A tyrosine stands out on the target, a YaaC-like protein from Jeotgalibacillus: its ring lies against the first helix of a 68-residue minibinder. Every effect described here comes from comparing modelled complexes, so structures and outcomes alike are computed, not measured.

Target sequence: MTSDFIWQHYLPLYAKHHVTQVLFTRYTAAGITHSEQLAIEKAPALCAHIEHAELFYQQAAHSTVFIQPVLQFYGMIHLFKAAIMMKDPFHPEKTNQLAHGVSSRKIKKKHYTFLEDTVKIQKHGLYTTFSEKLLHCSPRMITCDMHQLFNSLHDPCPSLHNMQTHYLILYSLSMLARYETEWWHRCMTYKETTDYPVIKSFLTYAAHQVPDGMRVFLLD

Starting binder: GEDESEEDKEKKKERALRAILNIMKAFYKAFRKNGFSKKEALKEIEKLFKKAGLSDYFDLFLKELEEE

The two are predicted to dock like this:
Amino acid sequence: MTSDFIWQHYLPLYAKHHVTQVLFTRYTAAGITHSEQLAIEKAPALCAHIEHAELFYQQAAHSTVFIQPVLQFYGMIHLFKAAIMMKDPFHPEKTNQLAHGVSSRKIKKKHYTFLEDTVKIQKHGLYTTFSEKLLHCSPRMITCDMHQLFNSLHDPCPSLHNMQTHYLILYSLSMLARYETEWWHRCMTYKETTDYPVIKSFLTYAAHQVPDGMRVFLLD
Amino acid sequence: GEDESEEDKEKKKERALRAILNIMKAFYKAFRKNGFSKKEALKEIEKLFKKAGLSDYFDLFLKELEEE
Repeated sequence: MTSDFIWQHYLPLYAKHHVTQVLFTRYTAAGITHSEQLAIEKAPALCAHIEHAELFYQQAAHSTVFIQPVLQFYGMIHLFKAAIMMKDPFHPEKTNQLAHGVSSRKIKKKHYTFLEDTVKIQKHGLYTTFSEKLLHCSPRMITCDMHQLFNSLHDPCPSLHNMQTHYLILYSLSMLARYETEWWHRCMTYKETTDYPVIKSFLTYAAHQVPDGMRVFLLD
Repeated sequence: GEDESEEDKEKKKERALRAILNIMKAFYKAFRKNGFSKKEALKEIEKLFKKAGLSDYFDLFLKELEEE
């Protein structure tokens, strides 16, 4: 519902001529040589990232919670890539920039809950590139506690931007949905633990907050 | 793998409730930022609690929101 309204703000980024002008302006201001040629070359790819992002979010809104984390995470990846392209027409320059930039652990506990889980920020990858290019910070290789990430959704954490927090949570959920099949199936089917309402509430919120929060990087 | 203590079970429930309340407060702020009145935003949040099967916690949410 509110997500459809938010995506209307992205409509100018579907127009290749408009995107060319936006990229030309940004590349010129950044001192990038051949900025007009690069803007012409990159505009179609940026438009494609925006449309793919919206398609993933539309599919997530019309799918079950079983696959919503995977769809939302891939949509967010496209928004991150578009934001990086606004700053750096040469990305990716290295193969290690193609990874997600985060990692998670397999479930090893009998009484595992999602909020007890952790996610580790890596030295290289999409998370790291976005942090450096858009947030002007070099993220530390640290392990983040999931419950503290959830706390920062309301009480902002000084060390993490709101979009970094969403990326970390969505990555973790996408990994559960993809690779912890028995646990994920039980959680989403039987709804007998507190994990289900936590995860469902977050996915409902993130469907709104990710496209809304990314506007500052793409539309301002 | 041991059986889970009653203390551990209670800690997990408290963390889950806290996470949900924090999400709903963030949602409330997002509605308000997007032009919803207090009444309109609270009506939408109540629907979210109901859909999540957590209607009993809406009054706690309201109490905490007013205490800010």

That tyrosine is Y205, which forms a largely nonpolar surface with target F150 and F202. Each mutant is compared with the baseline, the best binder so far.

## Mutant 1: K47→R

Problem: True or false: K47→R weakens predicted binding.

Solution: True, so it is discarded. Neither side chain keeps a steady target contact from this position in binder helix 2, and both are positively charged. Binder F36 gains a contact with target M1, but the contacts do not explain the decline.

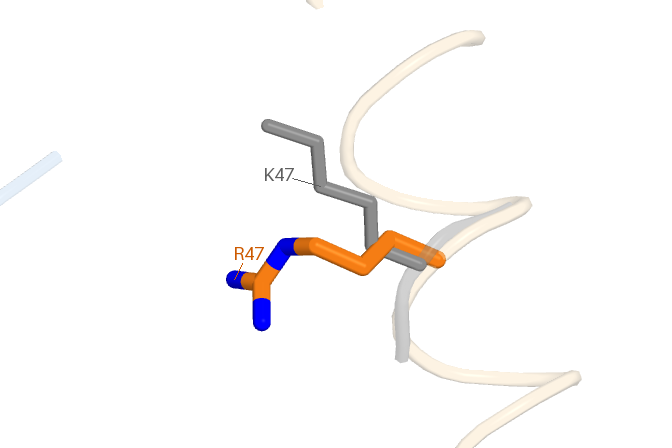
K47→R, with the old side chain gray and the new one orange; target residues, blue in other close-ups, are too distant to appear. Only one of the repeated predictions is pictured each time, with dashes for its possible hydrogen bonds; the text goes by what most predictions agree on, which may be fewer bonds.

## Mutant 2: A26→G

Problem: Is the A26→G mutant expected to bind more strongly than the baseline, or more weakly?

Solution: More weakly, in the model, so alanine stays. Its methyl group in helix 1 rests against target Y205, which glycine hardly reaches. Binder A19 also loses target L115, and binder K29 loses target H154. Reduced packing and glycine's poor helix propensity may both contribute.

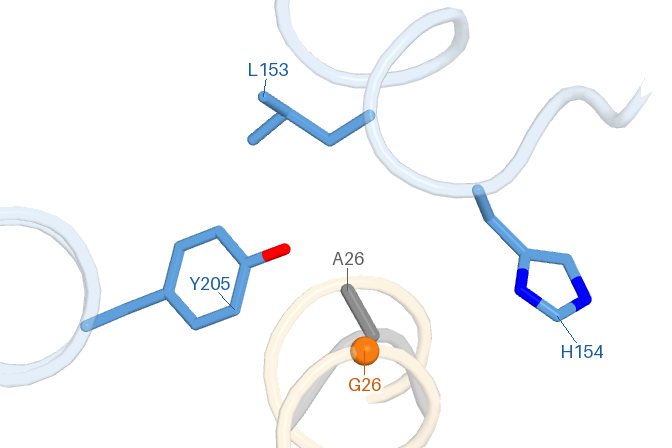
A26→G beside target L153, H154 and Y205.

## Mutant 3: F27→Q

Problem: Characterise the binding outcome of F27→Q.

Solution: Predicted binding improves, and this becomes the baseline. The phenylalanine in helix 1 lies against target T204 and Y205; glutamine keeps only Y205, while binder K33 gains a salt bridge to target D212. A flexible polar side chain may suit this spot better than a bulky ring.

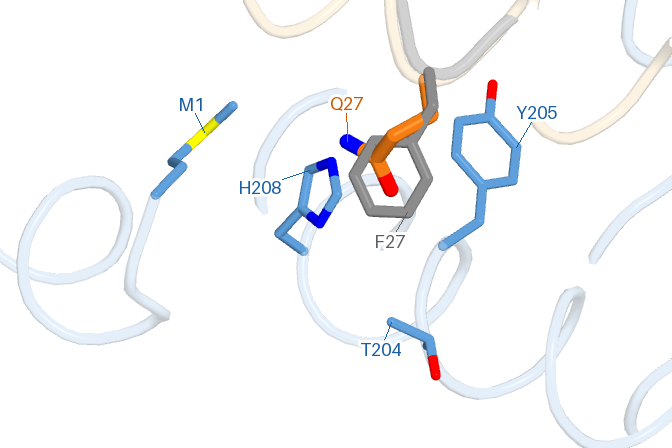
F27→Q with target M1, T204, Y205 and H208.

## Mutant 4: E2→N

Problem: E2→N: good idea or bad idea for binding?

Solution: Neither, really. Modelled binding holds steady, and the baseline stands. Glutamate in the binder's opening loop only grazes target K110 and H111, and asparagine has no lasting contact. The salt bridge from binder K12 to target E116 disappears without evident cost.

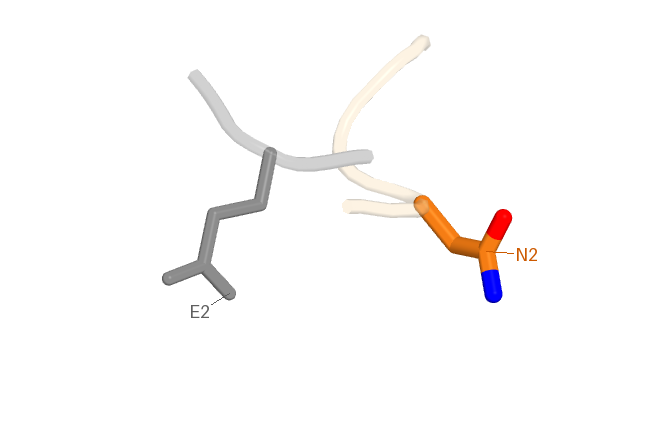
E2→N, with the old binder laid onto the new pose and no target residue near enough to draw.

## Mutant 5: K13→Q

Problem: Is K13→Q likely to hurt the interaction?

Solution: Yes, it is predicted to hurt, so lysine stays. This helix 1 residue brushes target T194, whereas glutamine makes no consistent contact. So faint a contact hardly explains the result, though the lost positive charge might matter.

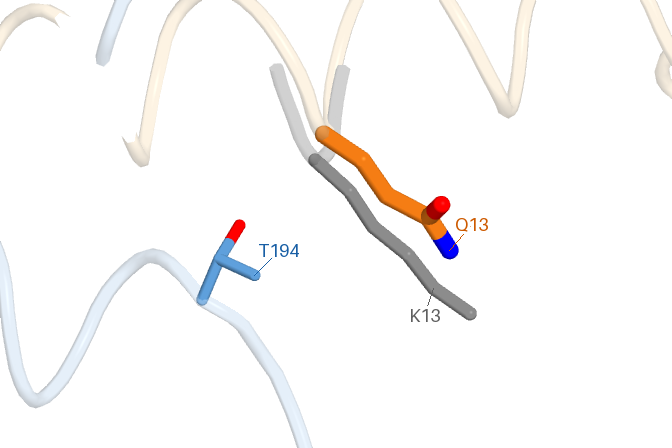
K13→Q near target T194.

## Mutant 6: E2→R

Problem: After E2→R, does the binder attach better than before?

Solution: No, it is expected to attach about as before, and the mutation is dropped. Light contact with target K110 and H111 gives way to a backbone hydrogen bond to H111. Such a bond needs no particular side chain, which may explain why this loop position tolerates charge reversal.

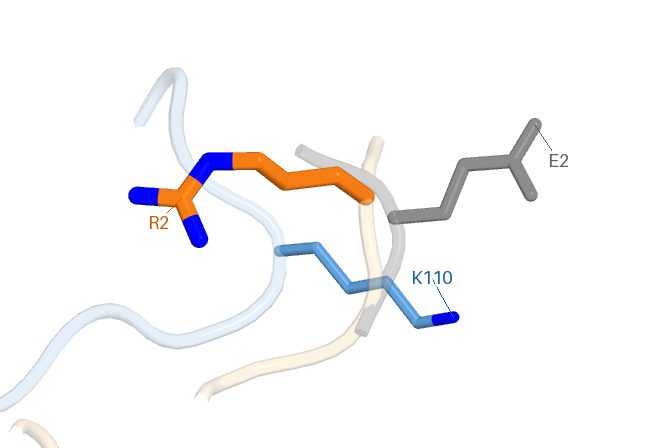
E2→R near target K110.

## Mutant 7: D3→N

Problem: True or false: D3→N makes a weaker binder.

Solution: False; computed binding barely shifts, and the baseline is unchanged. The loop aspartate skims target K110 and H111, and its neutral counterpart skims only H111. Binder K12 again loses its salt bridge to target E116, suggesting that this pairing contributes little.

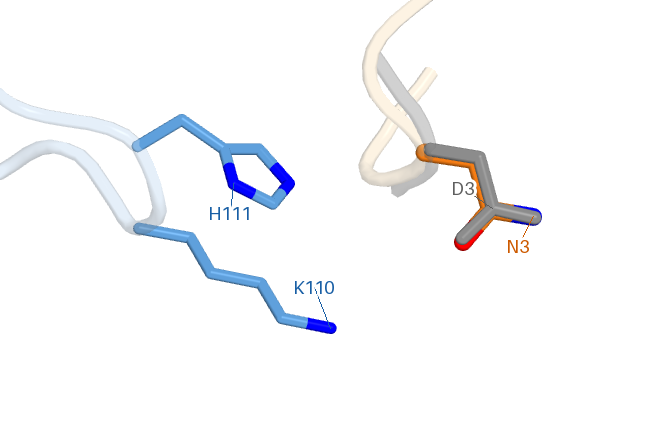
D3→N beside target K110 and H111.

## Mutant 8: I20→S

Problem: Which better describes the I20→S mutant, a stronger binder or a weaker one?

Solution: A weaker one, by prediction, so isoleucine stays. From helix 1 it nestles against target P197 and V198, which small, polar serine scarcely reaches. The loss of hydrophobic packing probably outweighs a new contact between binder L48 and target T204.

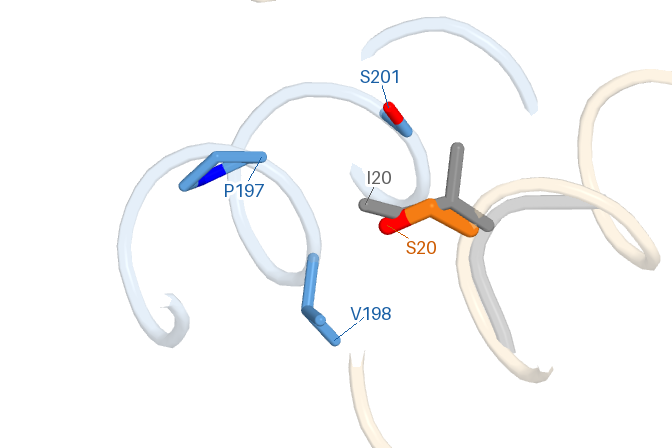
I20→S with target P197, V198 and S201.

## Mutant 9: K25→N

Problem: Describe what K25→N does to binding.

Solution: Predicted binding is impaired, and lysine is retained. Both side chains lean on target H154 from helix 1, and asparagine even adds a hydrogen bond to it. The contacts therefore leave the decline unexplained; asparagine's low helix propensity is one possible cause.

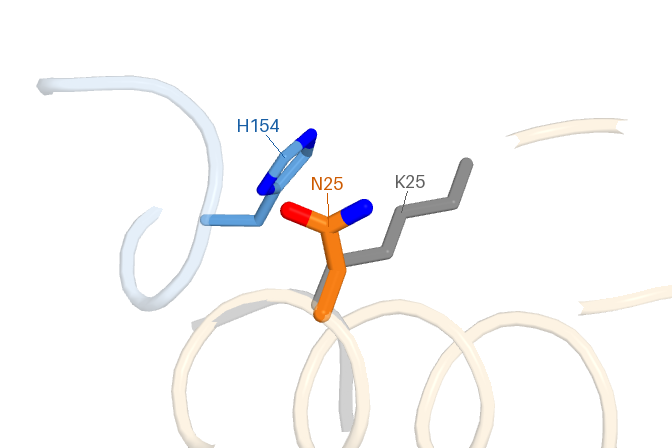
K25→N beside target H154.

## Mutant 10: I23→K

Problem: Is I23→K a good or a bad idea for binding?

Solution: A bad idea; predicted binding drops steeply, and the mutation is rejected. Isoleucine in helix 1 sits among target F150, L153, S201, F202 and Y205. With lysine, the binder cannot be placed reliably, so its contacts are unknown. Burying a charge in this largely hydrophobic pocket is the likely penalty.

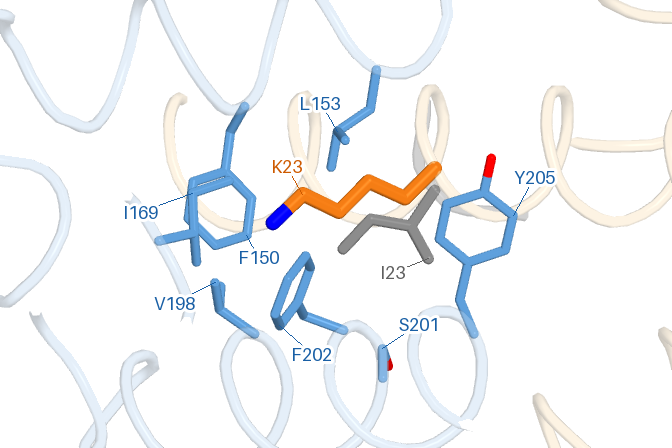
I23→K laid onto the earlier design's pose, among target residues including F150, L153, F202 and Y205.

## Mutant 11: I20→L

Problem: Would you expect I20→L to harm the interaction?

Solution: No, the modelled interaction stays about the same, as does the choice of baseline. Leucine trades isoleucine's closer packing on target P197 and V198 for light contact with both and with S201. Since serine also touches these positions only lightly yet fares worse, hydrophobic bulk may matter more here than exact fit.

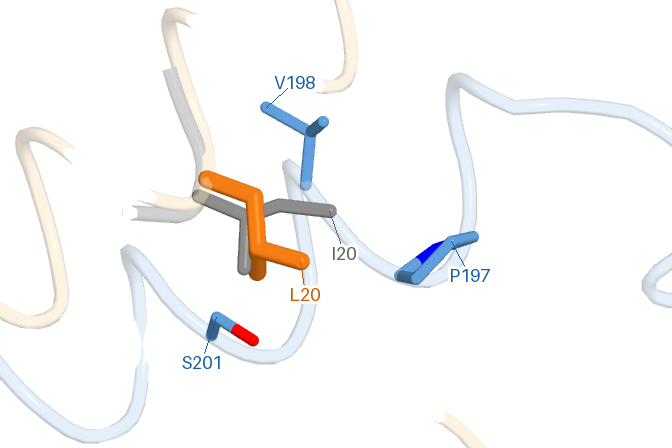
I20→L with target P197, V198 and S201.

## Mutant 12: Q27→E

Problem: Does Q27→E help the binder attach?

Solution: No, predicted attachment is much as before, and glutamine stays. Glutamate keeps the contact with target Y205 and adds a hydrogen bond to target H208. The cost of drawing a charged group out of water may offset that bond.

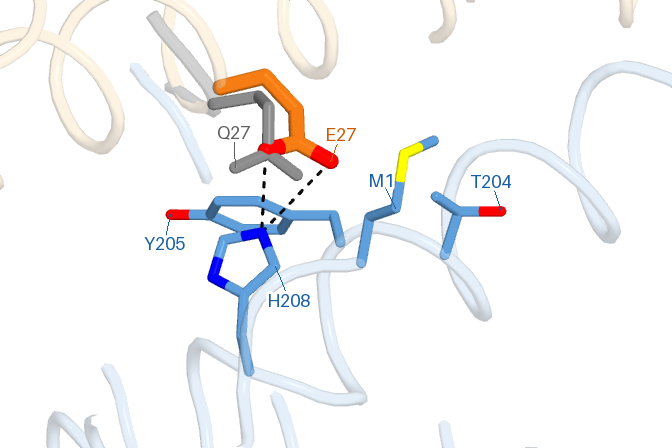
Q27→E with target M1, T204, Y205 and H208.

## Mutant 13: M24→L

Problem: True or false: M24→L weakens binding.

Solution: False, predicted binding strengthens, and the mutation joins F27→Q in the baseline. Methionine in helix 1 just grazes target S201, and leucine has no steady target contact. Elsewhere, binder R15, F31 and F36 gain contacts with target L115, T2 and F5, respectively, while binder A19 loses L115 and binder K33 loses its salt bridge to target D212. The benefit seems indirect, perhaps arising from how the binder's helices settle together.

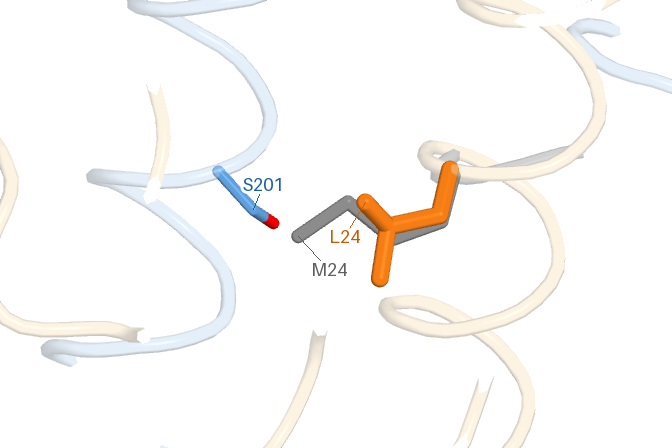
M24→L near target S201.

## Mutant 14: F36→M

Problem: Does F36→M give a stronger binder than the baseline, or a weaker one?

Solution: A far weaker one, as computed, so phenylalanine stays. This loop residue rests against target F5, whereas methionine meets target M1 instead. Binder N34 loses both its contact with F5 and its hydrogen bond to target D212, and binder R15 loses target L115. The aromatic pairing may hold this part of the interface in place.

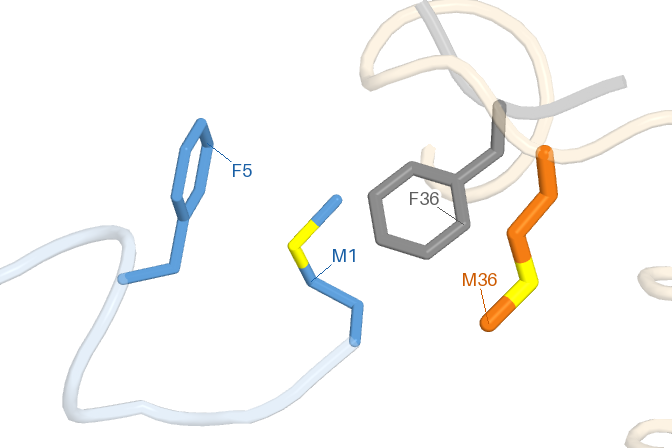
F36→M beside target M1 and F5.

## Mutant 15: I23→V

Problem: Characterise the effect of I23→V on binding.

Solution: Predicted binding is essentially unchanged, and isoleucine is kept. Valine retains target F150, S201, F202 and Y205 but loses L153. Binder A19 and A26 pick up target L115 and L153, respectively, and binder N22 hydrogen-bonds to target N151, while binder F31 and E44 let go of target T2. The pocket apparently accepts a smaller branched hydrophobic residue.

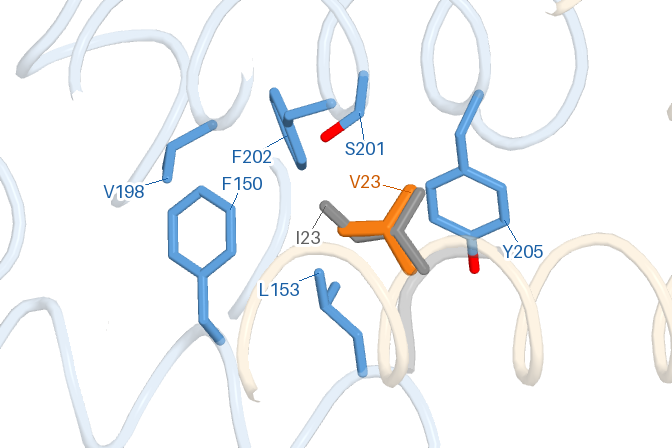
I23→V among target F150, L153, V198, S201, F202 and Y205.

## What the target wants

The best design overall carries F27→Q + M24→L. It is predicted to bind far better than the starting binder, and its interface is modelled with confidence.

Final binder: GEDESEEDKEKKKERALRAILNILKAQYKAFRKNGFSKKEALKEIEKLFKKAGLSDYFDLFLKELEEE

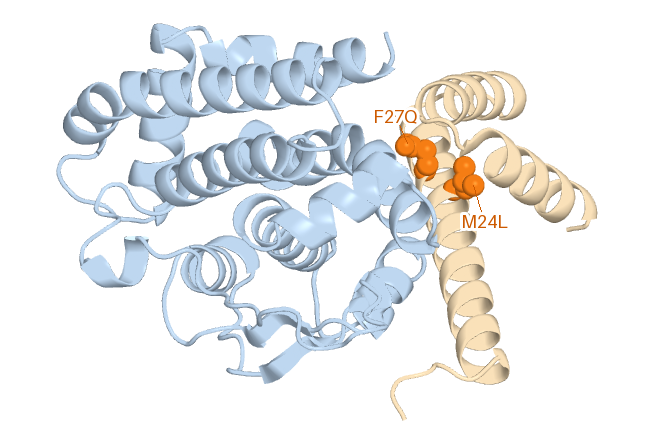
The whole final complex, with the target pale blue, the binder pale orange and the side chains changed by F27→Q + M24→L as orange spheres.

The predictions favor a hydrophobic face on binder helix 1. Position 23 takes isoleucine or valine in the pocket formed by target F150, F202 and Y205. Position 20 takes isoleucine or leucine beside target P197 and V198, and position 26 does better with alanine than glycine against Y205. In the following loop, binder F36 appears to supply an important aromatic partner for target F5.

Around these contacts, the predictions favor glutamine or glutamate at binder position 27, leucine over methionine at 24, and the original lysines at 13, 25 and 47 over the replacements tried. The mutations tested at loop positions 2 and 3 make little difference.

Above all, the predictions argue against lysine at binder position 23 and against exchanging the ring at 36 for methionine, followed by serine at 20 or glycine at 26. They also caution against judging a mutation by an added hydrogen bond, since those to target H154 and H208 bring no expected gain.